Client: A tryptophan sits on a helix of my target, ribonuclease VapC, among leucines and charged residues. What does a nanobody need to suit that site?

The target sequence is: MNFLLDTNVLSEAQRPTPSARALAWLDAIDEDRVFLSVASIAELRRGVALLDEGRRRSALAAWLANDLPARFGGRILPIDQAVAERWGDLMAESRKTGTALSAMDGFFAATALARELTLVTRNVKDFAPFGVALLNPWED

The starting nanobody is: QVQLVETGGGLVQPGGSLRLSCTASGFVFLLQNVTWYRQAPGKQRELVAVINPLGDETNYTDSVRGRFTISRDNTKNMVYLQMNSLKPEDTAVYYCNVETRTSWGQGTQVTVSS

Here is the predicted structure of the unmutated complex.
């Protein structure tokens, strides 16, 4: 079973008190089965850009630019044509059924479906209508 | 589970310096606080220093504040403890750990004596 992390899992690095439950789950799985999307890179980079200049902005920028890629390498997945086409399908489905799915959440769902990954997220309700395999390590 | 290995201990004179290293496996290390502890013979293990995942926040026990510096290099999955102005009271086995790990490594012995 292979996993795609949403951005909230990575944001634990910014919390003063990270979730012990979520981290214990991550520690129990094989690192080689864990993937990221460039959509998370985009969201985290936006977060860097919104911070005032200072120690924390510099630390997050370095963590994003250097630390995260050093550990994940080729497991940071692009939004390629297959993901983009699946995204288009999901956005149309969202509109036709009236079921909300943000553009960014759409990229996580599309990546998970196109690559046959289980999406690891706190926001299971947002994805459940779209047929994505889901796991919430903050809860049972 | 994340594996942690402590290195860099040794024998040093009072006033000397040492740099300890904590080498980790696994990506979950990027997401966790890392804490250095020490245990002197016959004493309970005590917290020495802590560093957050981004490396921008640190705390120290009072007896080492100003003398010890914790830092991390996440690209190498490593945390360091720079120990300056060492005193005989700093003699102990030093351990690093993270919140998800329930066991302790071998540690690294620091001995400060003339």
């Amino acid at each position: 079973m292979n996993f795609l992390l949403d951005t909230n899992v990575l944001s634990e690095a910014q919390r003063p008190t990270p979730s012990a439950r979520a981290l214990a789950w991550l520690d129990a799985i094989d690192e080689d089965r864990v993937f990221l999307s460039v959509a998370s890179i985009a969201e985290l980079r936006r977060g860097v850009a919104l911070l005032d200049e200072g120690r924390r902005r510099s630390a997050l920028a370095a963590w994003l630019a250097n630390d995260l890629p050093a550990r994940f390498g080729g497991r940071i997945l692009p939004i390629d044509q297959a993901v983009a086409e699946r995204w288009g399908d999901l956005m149309a489905e969202s509109r036709k059924t009236g079921t909300a799915l943000s553009a960014m959440d759409g990229f996580f769902a599309a990546t998970a479906l196109a690559r046959e990954l289980t999406l690891v997220t706190r926001n299971v309700k947002d994805f459940a209508p779209f047929g994505v395999a889901l796991l919430n390590p903050w809860e049972d | 589970q994340v594996q942690l290995v402590e290195t860099g201990g040794g024998l040093v004179q009072p006033g000397g310096s040492l740099r300890l290293s904590c080498t980790a496996s696994g990506f979950v290390f990027l997401l966790q606080n890392v804490t250095w502890y020490r245990q002197a013979p016959g004493k309970q293990r005590e917290l020495v220093a802590v560093i957050n995942p981004l490396g921008d926040e640190t705390n120290y026990t009072d007896s080492v504040r100003g003398r010890f510096t914790i830092s991390r290099d996440n690209t190498k999955n490593m945390v360091y403890l720079q120990m300056n102005s060492l005193k005989p009271e700093d003699t102990a086995v030093y351990y690093c750990n993270v919140e998800t790990r329930t066991s302790w490594g071998q540690g690294t012995q620091v001995t400060v004596s003339s």

Consultant: Every structure and outcome here is predicted, with no binding measurements behind it. Numbering is sequential along each chain, not by an antibody scheme. Initially, the binder's CDR1 lies across target Leu23, Asp27, Glu31 and that tryptophan, Trp63, while CDR2 reaches Arg55 and Arg56.

Client: Mutations are all in the binder. What does Gly26Leu do in CDR1?

Consultant: It is strongly disfavored by the calculation. Gly26 only grazes target Glu31 and Arg71, and with leucine the complex cannot be modelled reliably. A greasy side chain may suit this charged edge poorly.

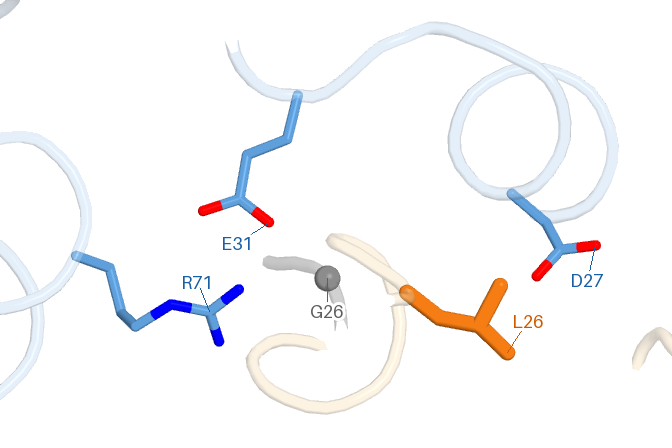
Gly26Leu near target Asp27, Glu31 and Arg71, with the old side chain gray, the new one orange and target residues blue. Dashes in these pictures mark polar contacts in a single prediction; the text counts only contacts that most of the models share.

Client: And Gly26Lys/Pro53Ala?

Consultant: That comes out ahead in the prediction and becomes the working design. Lys26 adds hydrogen bonds to the backbone of target Asp27 and Ile29, while Ala53 in CDR2 touches target Ala13 as proline did. Lysine plausibly suits this acidic stretch, but neither mutation is isolated.

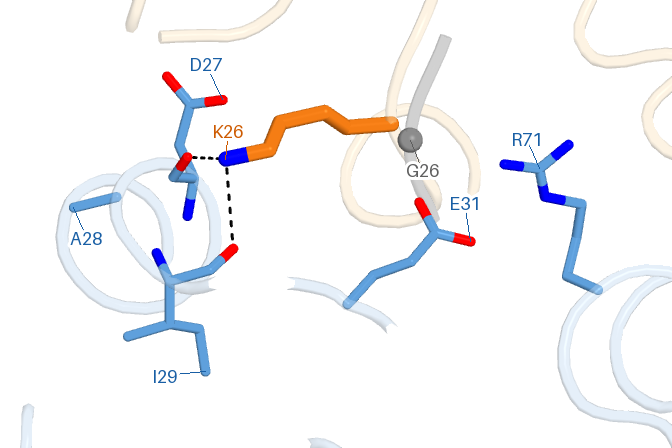
Gly26Lys beside target Asp27, Ile29 and Glu31.

Client: What about Ala53Phe?

Consultant: Predicted affinity is lower. The ring extends beyond target Ala13 to Gln14 and Trp63, but binder Gln32 loses target Leu23 and binder Asn77 loses target Arg71. In this setting, the added bulk may unsettle contacts elsewhere.

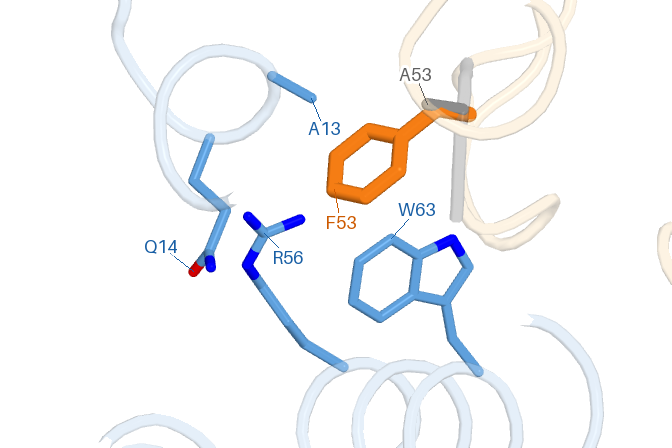
Ala53Phe with target Ala13, Gln14 and Trp63.

Client: How does Phe27Gly/Ala53Leu/Leu54Pro fare?

Consultant: It scores far below the working design, with no dependable predicted arrangement. Binder Phe27 lay against target Leu26, Val34 and Phe72, and binder Leu54 against Leu60 and Trp63. Stripping one hydrophobic side chain and constraining the other position could both hurt, as could crowding from Leu53.

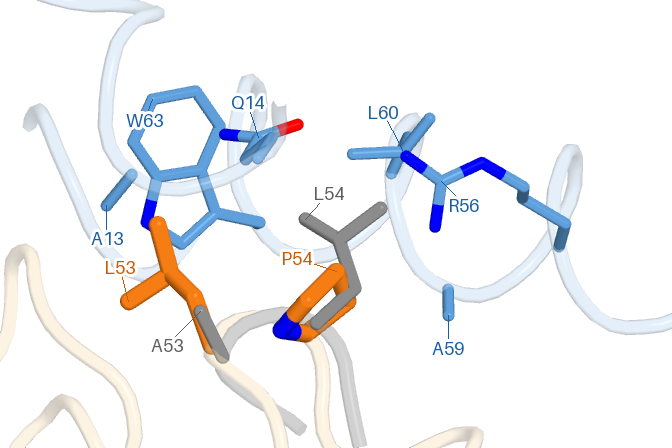
Leu54Pro and Ala53Leu near target Gln14, Leu60 and Trp63.

Client: What happens with Val28Leu in CDR1?

Consultant: It is a poorer predicted binder. Leucine keeps valine's contacts with target Leu26 and Asp27 but loses Leu23, as do binder Leu31 and Gln32. The longer side chain seems to fit this version of the loop less well.

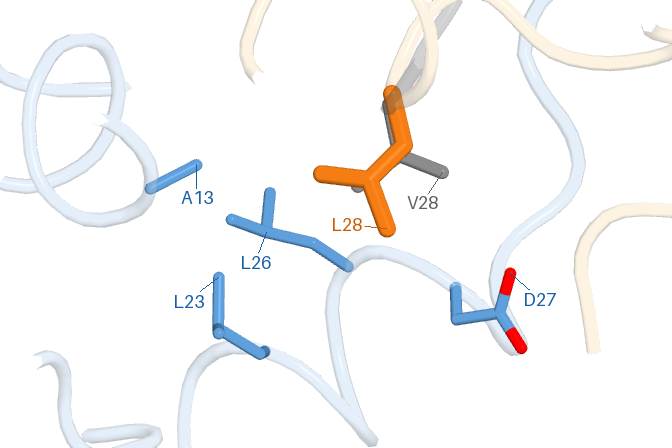
Val28Leu beside target Leu23, Leu26 and Asp27.

Client: And Gln32Arg, in the same loop?

Consultant: The calculation favors it, so it joins the working design. Arginine retains glutamine's contact with target Leu23 and adds a salt bridge to Asp27, a likely source of the gain. The binder also shifts: its Val2 leaves target Asp27, and its Lys26 meets target Asp30 and Glu31.

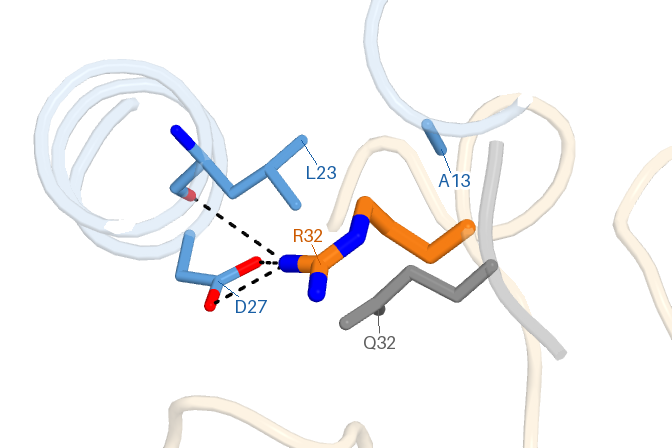
Gln32Arg with target Leu23 and Asp27.

Client: What of Arg32Lys/Val98Tyr/Arg101Glu?

Consultant: That variant comes out behind in the prediction, and the binder moves again. Lys32 keeps the salt bridge to target Asp27 but loses Leu23. In CDR3, Tyr98 finds no lasting contact where valine brushed Asp27, and Glu101 puts negative charge beside that aspartate. Repulsion is plausible, though the mutations cannot be separated.

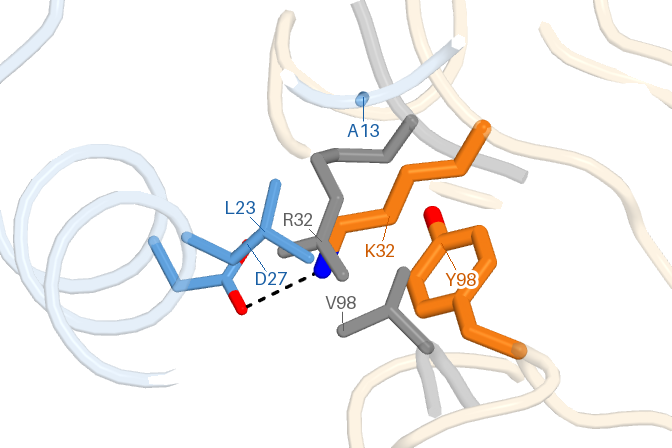
Arg32Lys and Val98Tyr near target Leu23 and Asp27.

Client: How about Leu31Asp in CDR1?

Consultant: Predicted affinity is much lower, and the binder's placement becomes uncertain. Leu31 nestles against target Leu10 and Trp63. Aspartate would probably pay heavily for shedding water in such hydrophobic surroundings.

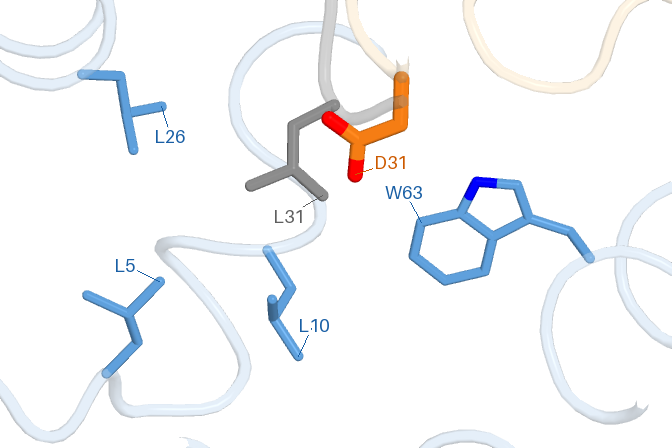
Leu31Asp, laid onto the earlier design's pose, among target Leu10, Leu26 and Trp63.

Client: Where does Ala53Gly land?

Consultant: It scores below the working design. Alanine skims target Gln14 and Trp63, and glycine only Gln14. Binder Leu30 also loses its backbone hydrogen bond to Trp63 and its contact with target Asp67, so a more flexible CDR2 may disturb the neighboring loop.

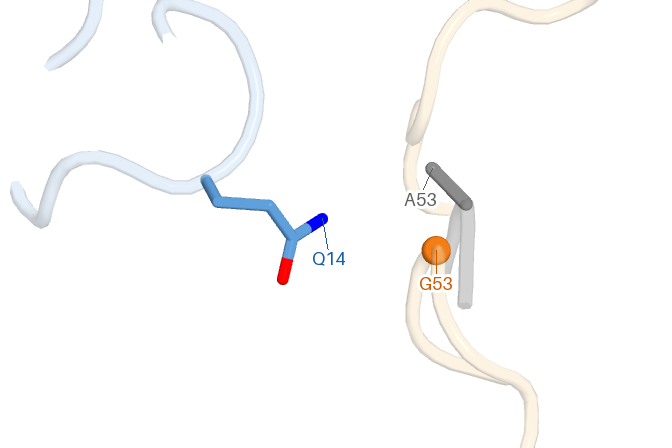
Ala53Gly beside target Gln14.

Client: What does Thr100Ser do in CDR3?

Consultant: Predicted affinity is essentially unchanged, and threonine stays. Serine preserves the hydrogen bond to target Asp27 and touches Leu23 instead of Ala20, suggesting that threonine's methyl group matters little.

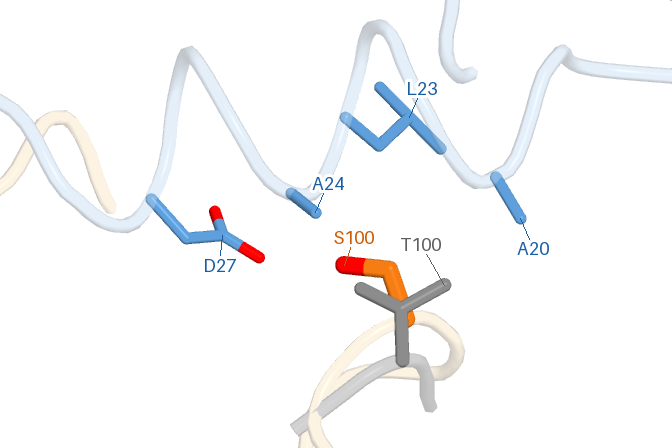
Thr100Ser with target Ala20, Leu23 and Asp27.

Client: And Asn52Leu in CDR2?

Consultant: It is disfavored by the calculation. Asparagine only brushes target Gln14 and Arg56, and leucine makes no persistent contact. So small a change at the interface does not explain the result.

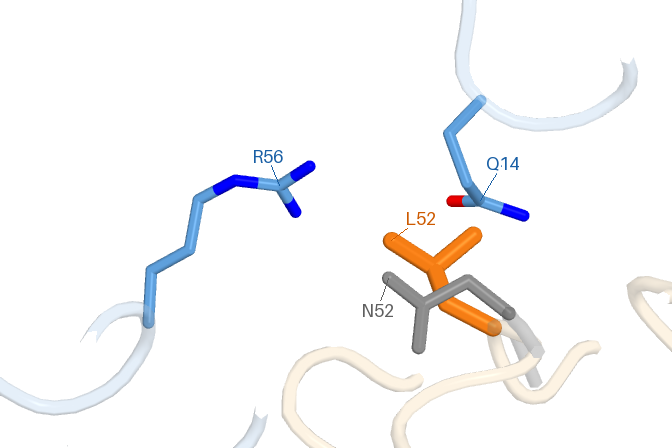
Asn52Leu near target Gln14 and Arg56.

Client: What about Leu30Thr/Asp56Ser?

Consultant: That comes out far behind in the prediction, without a trustworthy model of the complex. Binder Leu30 rested against target Trp63, Asp67, Leu68 and Arg71, and binder Asp56 formed a salt bridge with target Arg56. The variant makes a hydrophobic contact more polar and removes a charge, and either could contribute.

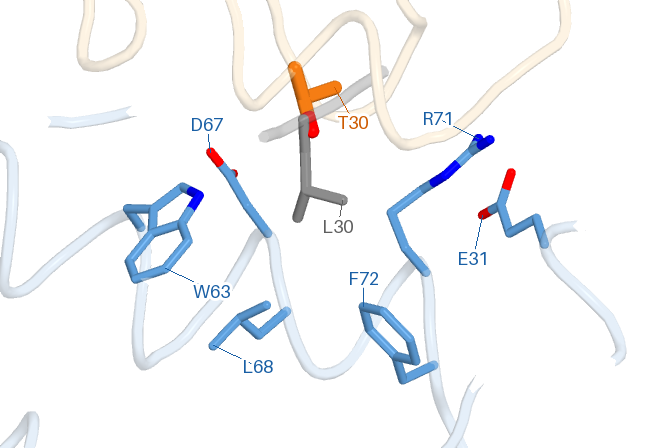
Leu30Thr among target Trp63, Asp67, Leu68 and Arg71.

Client: And Leu30Val alone?

Consultant: It scores level with the working design, which keeps leucine. Valine reaches the same target residues and preserves the backbone hydrogen bond to Trp63. Since valine and threonine are similar in shape, size alone is unlikely to explain the previous result.

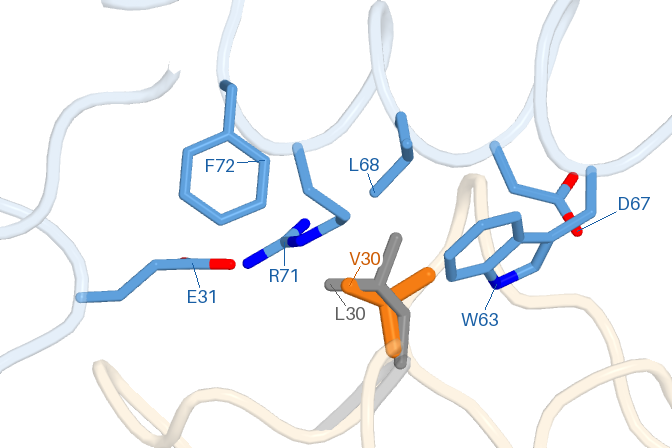
Leu30Val among target Trp63, Asp67, Leu68 and Arg71.

Client: What does Ala53Phe do with Arg32 present?

Consultant: Now it is a better predicted binder and is carried forward. Where alanine hardly reached target Gln14 and Trp63, phenylalanine presses against both and Leu60. Binder Val28 gains target Phe72 and binder Leu31 hydrogen-bonds through its backbone to Gln14, although Thr100 loses its bond to target Asp27. The shift accompanying Arg32 may have made room for the ring.

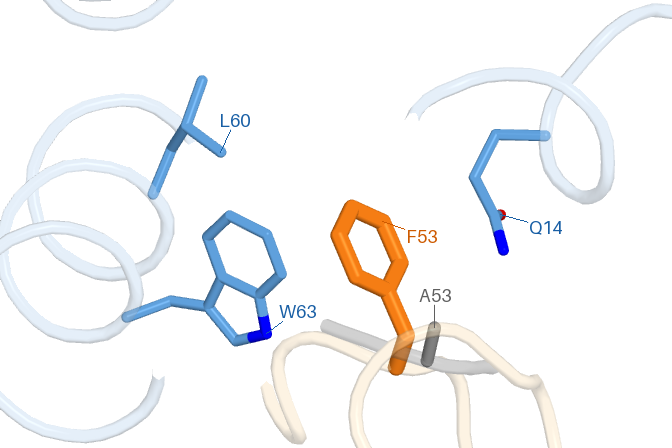
Ala53Phe with target Gln14, Leu60 and Trp63.

Client: And Val28Leu on this background?

Consultant: Predicted affinity is lower. Valine touches target Glu31 and Phe72, whereas leucine sits against Asp27. Binder Lys26 also trades target Asp30 and Glu31 for its earlier backbone partners, suggesting that the loop settles differently.

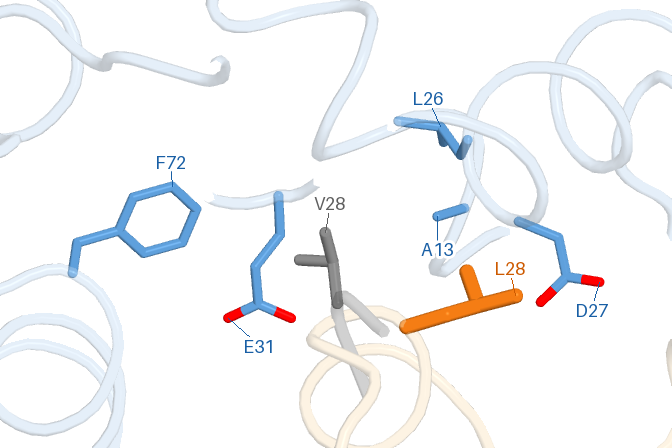
Val28Leu near target Asp27, Glu31 and Phe72.

Client: What about Val28Leu/Phe29Leu/Asp56Ser?

Consultant: This combination is favored by the calculation and becomes the working design. Leu28 retains target Glu31 and Phe72 and adds Val34. Ser56 gives up the salt bridge to target Arg56 but makes a backbone hydrogen bond to Arg55. Neither residue at binder position 29 holds a contact with the target. Leu29 might help the loop accommodate Leu28, but no variant isolates that.

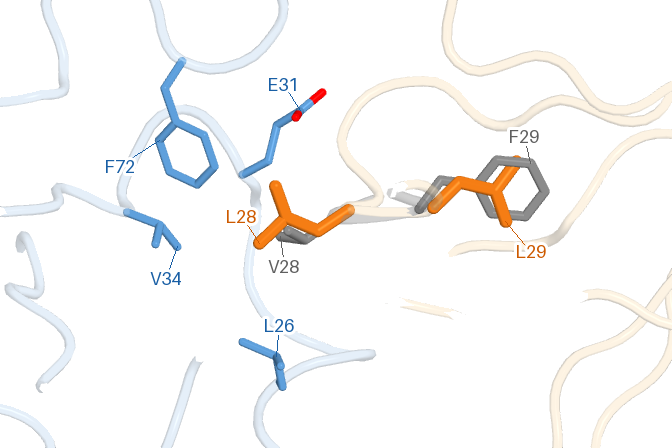
Val28Leu and Phe29Leu near target Glu31, Val34 and Phe72.

Client: How does Leu31Met/Arg32Gly/Ser56Asn do?

Consultant: It is a much poorer predicted binder, with no reliable docking position. Glycine removes Arg32's salt bridge to target Asp27 and its contacts with Ala13 and Leu23. Methionine alters the side chain facing target Leu10 and Trp63, and asparagine the residue beside Arg55. Losing arginine is a reasonable suspect, though unproven.

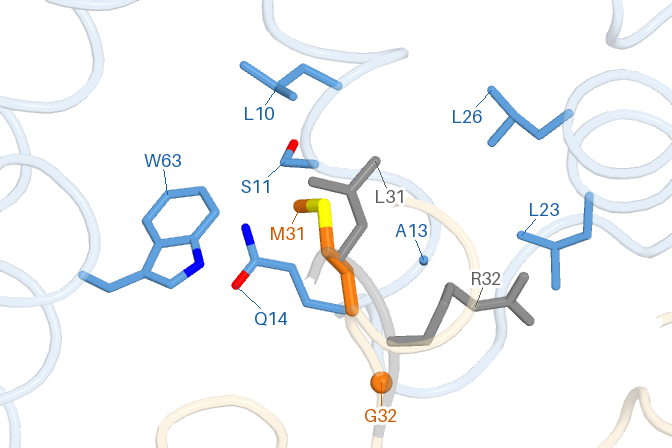
Leu31Met and Arg32Gly near target Leu10, Leu23 and Trp63.

Client: Which design is best overall?

Consultant: The one carrying Gly26Lys/Val28Leu/Phe29Leu/Gln32Arg/Pro53Phe/Asp56Ser. It scores far above the start, with a confidently predicted interface.

Its sequence is: QVQLVETGGGLVQPGGSLRLSCTASKFLLLLRNVTWYRQAPGKQRELVAVINFLGSETNYTDSVRGRFTISRDNTKNMVYLQMNSLKPEDTAVYYCNVETRTSWGQGTQVTVSS

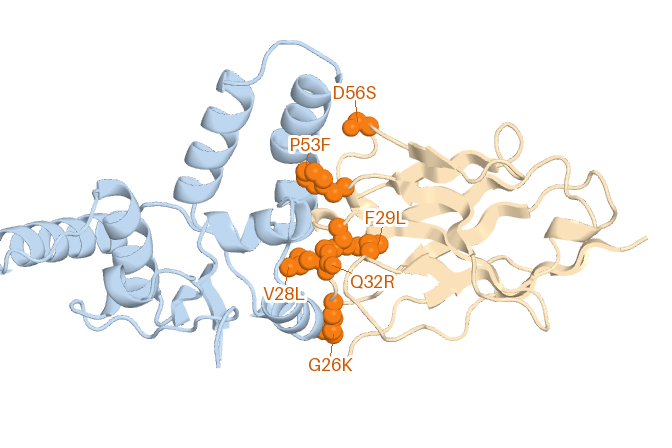
The final complex, with the target pale blue, the binder pale orange and side chains that differ from the start as orange spheres.

Client: So what does this target want?

Consultant: The predictions favor hydrophobic side chains around target Trp63: leucine or valine at binder position 30, leucine at 31 and 54, and phenylalanine at 53 once Arg32 is present. Along the acidic edge they favor positive charge, with binder Arg32 pairing with target Asp27 and, in the final design, Lys26 with Asp30 and Asp32.

Binder Leu28 covers target Val34 and Phe72, but is favored only alongside Leu29 and Ser56. The salt bridge from position 56 appears dispensable in that combination, and position 100 accepts threonine or serine.

The predictions argue against aspartate at binder position 31, leucine at 26 or 52, and glycine at 53. From combined mutations they also caution, less firmly, against stripping Phe27 or Arg32, putting proline at 54 or a polar residue at 30, and placing negative charge near target Asp27.